# Fitting a minibinder to the helical face of a bacteriophage CI repressor

A surface that mixes greasy side chains with charged and polar ones poses an awkward problem: a binder has to cover the hydrocarbon without stranding polar groups away from water. That was the situation at this largely helical site on the bacteriophage CI repressor from Betaproteobacteria.

Target sequence: MRKARMGRHAGATSWQKCNTHDLASTDAAGALRGDRMTLGARLKLVRGATSQKAFAAELRIHENTVSNAERRDSATQEYLLKLAEARNINLHWLLTGHGPMRVGESDTSLLQEQISLALADALRAAYGARYATLPVETRARAMRAGANYLRAIGVTERTLPDTEALAKLIRLTIEVMRQAG

Starting minibinder, 94 residues: PSEAEKGLSPEEREEFVKNRDEMVRRILNLFKKLVQNLTPETRRELLEALLEFYRNHPDIFPQIMEVIREMIKIGGLSHLERVIDEIEEEVLSE

Predicted complex (target, then binder):
């Protein structure tokens, strides 16, 4: 039962969506909307837009170290130390969710990165395969406008709108700005 | 094409589209300001920008209003629904 909430994959053993059937991935997604992020989600936030392969290369670690940590909500001591050393990650924040993401940063910087990730996910959800056909400038403007708005209304980690709601706003905004003839 | 677009050179059409995008960005910024501080001044600024947009781009005016209403929904700003309804009514009554 706890397997669904833990979301772990044994290395050589595959769980059917974590064999966490009872409540399924839907419950995991729901839990992320209004709650604190898991360790894997914070690791994904640290990586940002960089691919797992590129991020691993930058840190001189194996790509599987990055992908397994994000999927399993756990990290090796070596990975944690590299994040602290190479990326100035506050390990207290990484392990507990409290405090700033990086040593010497304010909590405002963390929220800004969470907003950016949510908008990037929403943009991909709004356009799917058509994402690549959008001009880079259009995507950047929609992202910037969304981020400015979310900051203006005072969203917090807890009140950040879900991907579906943000995707609808992004679609509508891009459509009004870029009326194809 | 609209009468506004007929007879325009390629450069003039590009400028026409650019001006629309600038008006949209201005409207969204003015709505953001209204969200942060609802005053007679911020209301008037948004109304004036929407009037100008309606006069220049009436065919997509409903779309910008839909964007604003979706922003209200996402932000949980139900107290602004009536304000926006009244502004839209004022624009369309001109």

All structures and binding changes here were computed, and none was measured. Each mutant was built on and compared with the baseline, meaning the best design up to that point. Substitutions always refer to the binder.

## Helices 1 and 3 and the loop at position 60

Owing to p.Arg20Tyr + p.Val24Ile, the complex was predicted to weaken greatly. In helix 1, Arg20 had hydrogen-bonded to the backbone of target Met177, while Val24 rested against target Val176 and Met177. The mutant could not be placed reliably on the target. Losing arginine's hydrogen bond or crowding position 24 could each have been responsible.

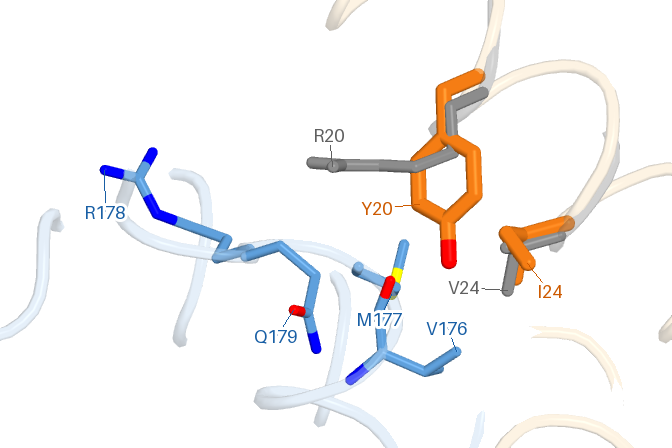
The p.Arg20Tyr + p.Val24Ile mutant overlaid on the earlier pose near Val176, Met177, Arg178 and Gln179, with old side chains gray, new ones orange and target residues blue. Each close-up shows one of several predicted models, with close polar atoms joined by dashes; the text follows the consensus of the predictions, so the two can differ.

When p.Asp21Glu + p.Met71Leu was introduced, the prediction was tighter binding. Position 21 in helix 1 still touched target Met177. Position 71 in helix 3 kept its backbone hydrogen bond to target Tyr149 and its packing against Tyr149 and Leu169. Binder Lys32 and Ile74 gained contact with that tyrosine, although Ile74 left target Ala165 and Leu169. Repacking around the ring may have helped, but neither substitution was tested alone. Both entered the baseline.

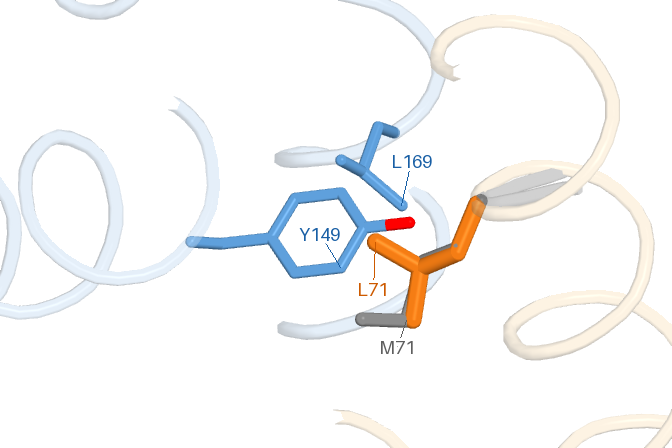
The p.Met71Leu substitution beside target Tyr149 and Leu169.

The modelled outcome of p.Leu51Arg + p.Ile60Asn was a severely destabilized complex. Leu51 in helix 2 had made no consistent target contact, whereas Ile60, in a loop, had leaned on target Ala180. No dependable binding arrangement emerged. Arginine might have disturbed the binder's fold, and asparagine might have spoiled the loop's packing.

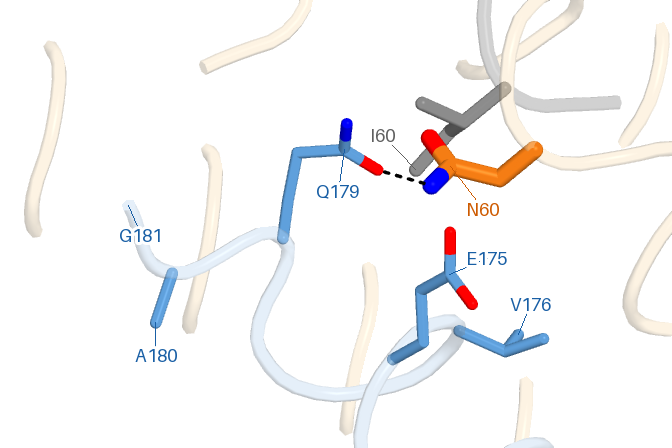
The p.Ile60Asn substitution near target Glu175, Val176, Gln179, Ala180 and Gly181.

Through p.Ile60Asn alone, the binder's predicted affinity fell sharply. Again the model could not settle on a bound position, so this substitution was damaging even without Arg51. The loop probably needed isoleucine's hydrophobic bulk, either against target Ala180 or to hold its own shape.

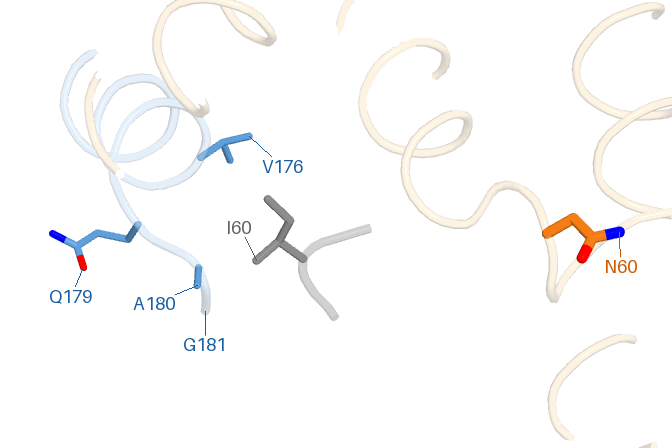
The p.Ile60Asn mutant overlaid on the earlier pose, with target Val176, Gln179, Ala180 and Gly181.

Computed binding after p.Arg20Thr + p.Leu71Phe deteriorated drastically, leaving no trustworthy complex. In this baseline, Arg20 had hydrogen-bonded to the backbone of target Val176, Met177 and Arg178, and Leu71 had nestled against target Tyr149 and Leu169. Threonine was plausibly too short, or phenylalanine too bulky, but their effects could not be separated.

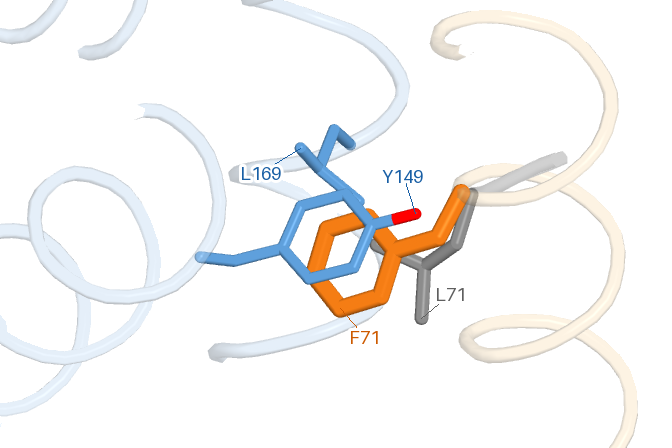
The p.Leu71Phe substitution beside target Tyr149 and Leu169.

## Position 32 and the binder's N-terminus

The p.Lys32Ala mutant was expected to be better able to bind the target. Lys32 in helix 1 had lain against target Tyr149 and Ala152, and alanine kept only the tyrosine contact. Further along the helix, binder Val17 met target Arg178, and binder Glu21 gained packing and a hydrogen bond with target Thr138. Binder Ile74 lost its tyrosine contact. A small, uncharged, helix-favoring residue may have let helix 1 settle better against this basic face. The substitution was carried forward.

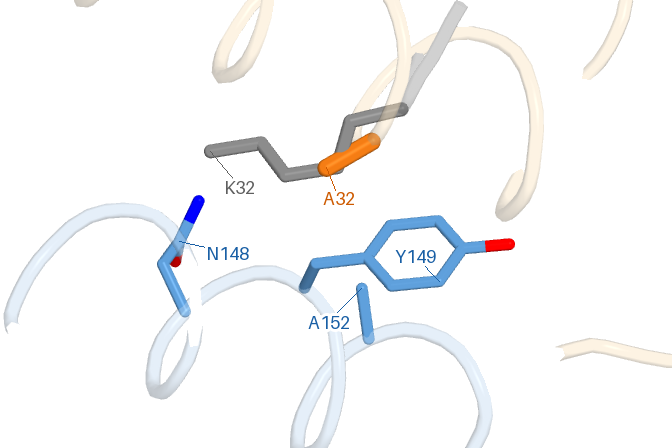
The p.Lys32Ala substitution with target Asn148, Tyr149 and Ala152.

With p.Ser2Asn, the modelled complex stayed about as stable as before. Ser2, in the N-terminal loop, had shared a main-chain hydrogen bond with target Ala180, while asparagine only grazed target Gln179. That bond between chain ends apparently contributed little. The baseline kept serine.

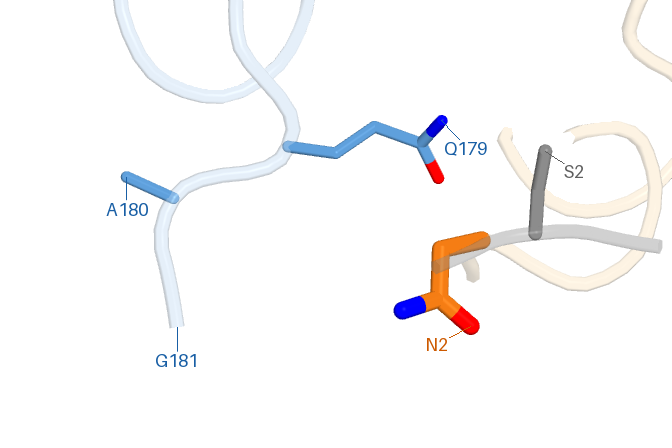
The p.Ser2Asn substitution near target Gln179, Ala180 and Gly181.

## Side chains along the three helices

Introducing p.Glu70Ser gave much looser predicted binding. Glu70 in helix 3 had formed a salt bridge with target Lys168 and lain along Lys168 and Leu172. Serine merely brushed target Leu169 and Leu172. Glutamate seemed to do double duty, supplying both a complementary charge and enough length to pack.

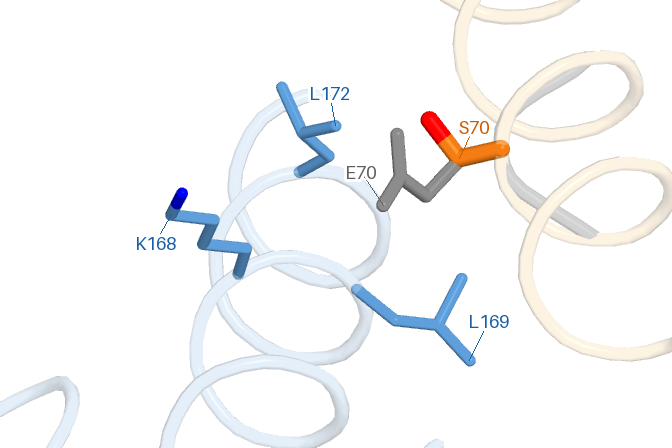
The p.Glu70Ser substitution facing target Lys168, Leu169 and Leu172.

The computed outcome of p.Gln36Phe was a less stable complex. Gln36 in helix 1 had touched target Ala152, but phenylalanine found no lasting partner. Binder Val24 and Ala32 also lost contact with target Val176 and Tyr149, respectively, and binder Asn29 lost its hydrogen bond to target Asn148. The ring may have shifted the whole helix.

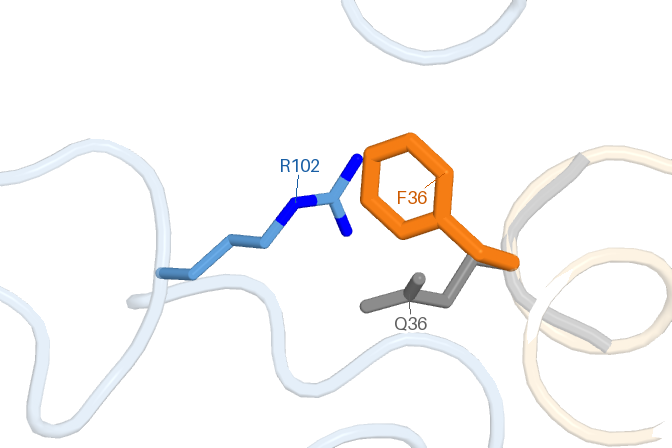
The p.Gln36Phe substitution with target Arg102, the old binder overlaid on the new pose.

Through p.Phe53Tyr, the binder's expected affinity dropped steeply. Phe53 in helix 2 had only skimmed target Val176, yet the mutant had no convincing bound arrangement. So light a contact did not explain the result. One possibility was that the added hydroxyl landed in a nonpolar space without a hydrogen-bond partner.

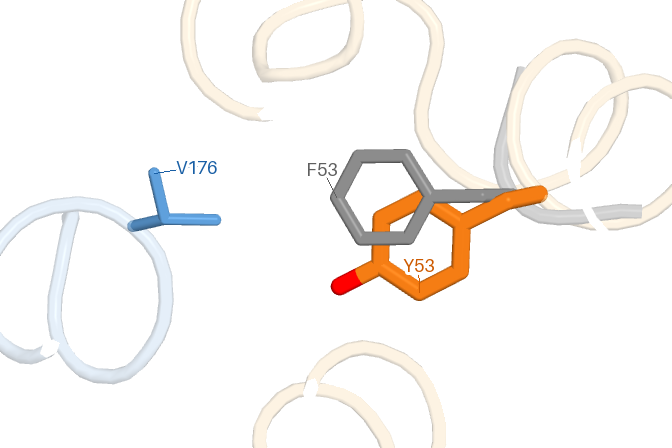
The p.Phe53Tyr mutant overlaid on the earlier pose beside target Val176.

Predicted binding after p.Gln63Val deteriorated greatly. Gln63 in helix 3 had hydrogen-bonded to target Gln179, whereas valine sat against target Glu175 and Val176. Binder Glu21 and Leu28 stopped packing against target Thr138 and Ala145, respectively, and binder Asn29 lost its bond to target Asn148. The new greasy contact seemingly could not replace a polar link that helped position the binder.

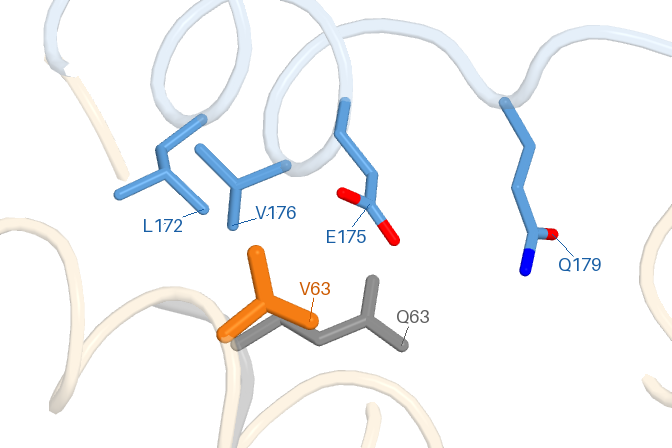
The p.Gln63Val substitution among target Leu172, Glu175, Val176 and Gln179.

The p.Arg20Leu mutant was predicted to be far less able to bind. Arg20 had been donating hydrogen bonds to the backbone of target Val176, Met177 and Gln179, which leucine's side chain could not do, and no reliable complex was found. Consistent with the tyrosine and threonine mutants, this suggested a need for arginine's reach and guanidinium group where the target helix ended.

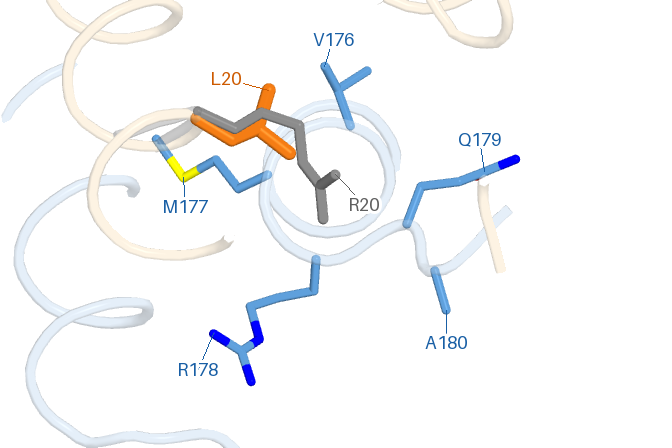
The p.Arg20Leu mutant overlaid on the earlier pose, with target Val176, Met177, Arg178, Gln179 and Ala180.

## Around the target helix from Arg141 to Ile153

Owing to p.Leu77Phe, the modelled complex weakened. Leu77, in the loop after helix 3, had lightly touched target Tyr149 and Ile153. Phenylalanine packed more fully against Ile153, but binder Val17 and Glu21 lost packing with target Arg178 and Thr138, and binder Asn29 lost its bond to target Asn148. The local gain appeared to come at the expense of helix 1.

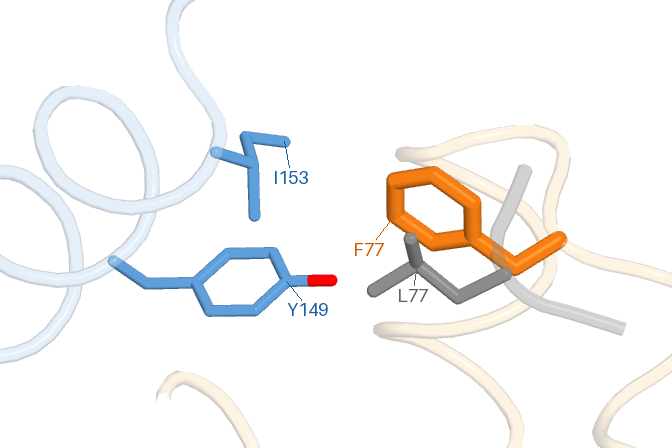
The p.Leu77Phe substitution beside target Tyr149 and Ile153.

When p.Arg25Glu was introduced, the computed binding became tighter. Arg25 in helix 1 had made only glancing contact with target Met177, and in the starting design it had sat near the like charge of target Arg141. Glutamate lay against Arg141 and formed salt bridges with both it and target Arg144. Charge complementarity was the likely reason for the gain, and the substitution joined the baseline.

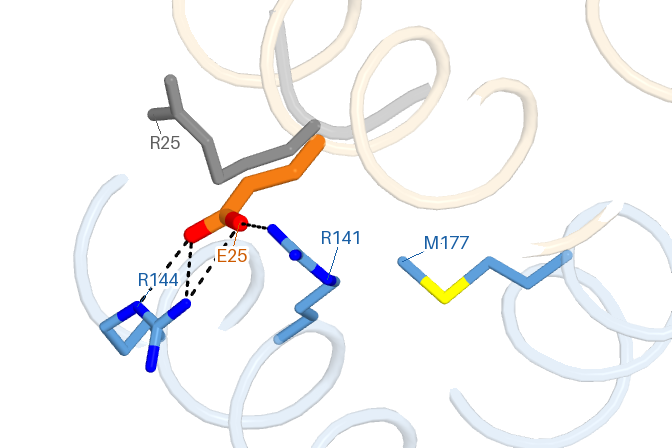
The p.Arg25Glu substitution with target Arg141, Arg144 and Met177.

The predicted outcome of p.Val35Trp + p.Glu66Trp was a strongly destabilized complex. Val35 in helix 1 had scarcely reached target Tyr149 and Ile153, whereas tryptophan pressed against Ala152 and Ile153. Position 66 in helix 3 stayed on target Leu172. Binder Ile74, Gly75 and Leu77 gained contacts, but binder Phe31 and Ala32 both left target Tyr149. The added bulk may have pried helix 1 away, though neither tryptophan could be singled out.

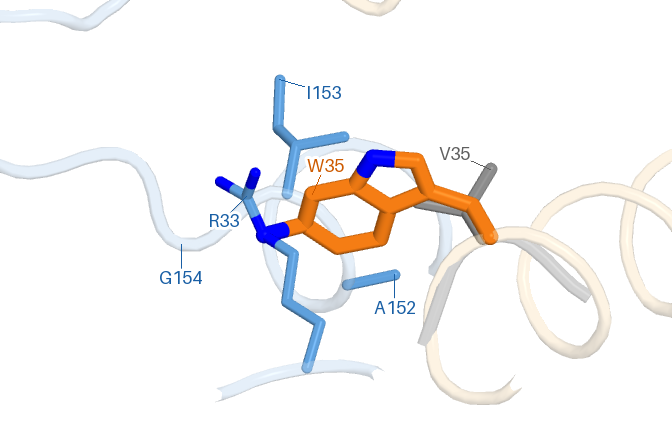
The p.Val35Trp substitution with target Arg33, Ala152, Ile153 and Gly154, the old binder overlaid on the new pose.

## The interface as a whole

The best design carried p.Asp21Glu + p.Arg25Glu + p.Lys32Ala + p.Met71Leu and was predicted to bind far better than the start, with a confidently modelled interface.

Final sequence: PSEAEKGLSPEEREEFVKNREEMVERILNLFAKLVQNLTPETRRELLEALLEFYRNHPDIFPQIMEVIRELIKIGGLSHLERVIDEIEEEVLSE

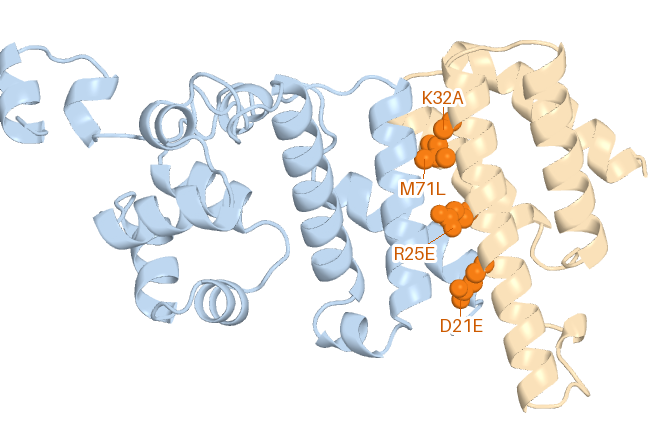
The whole final complex, with the target pale blue, the binder pale orange and side chains differing from the start as orange spheres.

The predictions favored acidic residues opposite the target's basic ones: binder Glu21, Glu22 and Glu25 around target Arg141, Arg144 and Arg178, and binder Glu70 against target Lys168. They also favored arginine at binder position 20 for backbone hydrogen bonding, and glutamine over valine at 63, although that glutamine's hydrogen bond was not seen in the final model.

For the nonpolar surface, they favored modest hydrophobic side chains, with binder Ala32 and Leu71 joining Phe31 around target Tyr149, and binder Val24, Phe53, Ile60 and Val67 covering the target from Leu172 to Gln179. They disfavored added polarity at binder positions 53 and 60, a short neutral residue at 70 and positive charge at 25. New aromatic bulk at 36 or 77, or at 35 and 66 together, also lowered predicted binding, even where it added local contacts.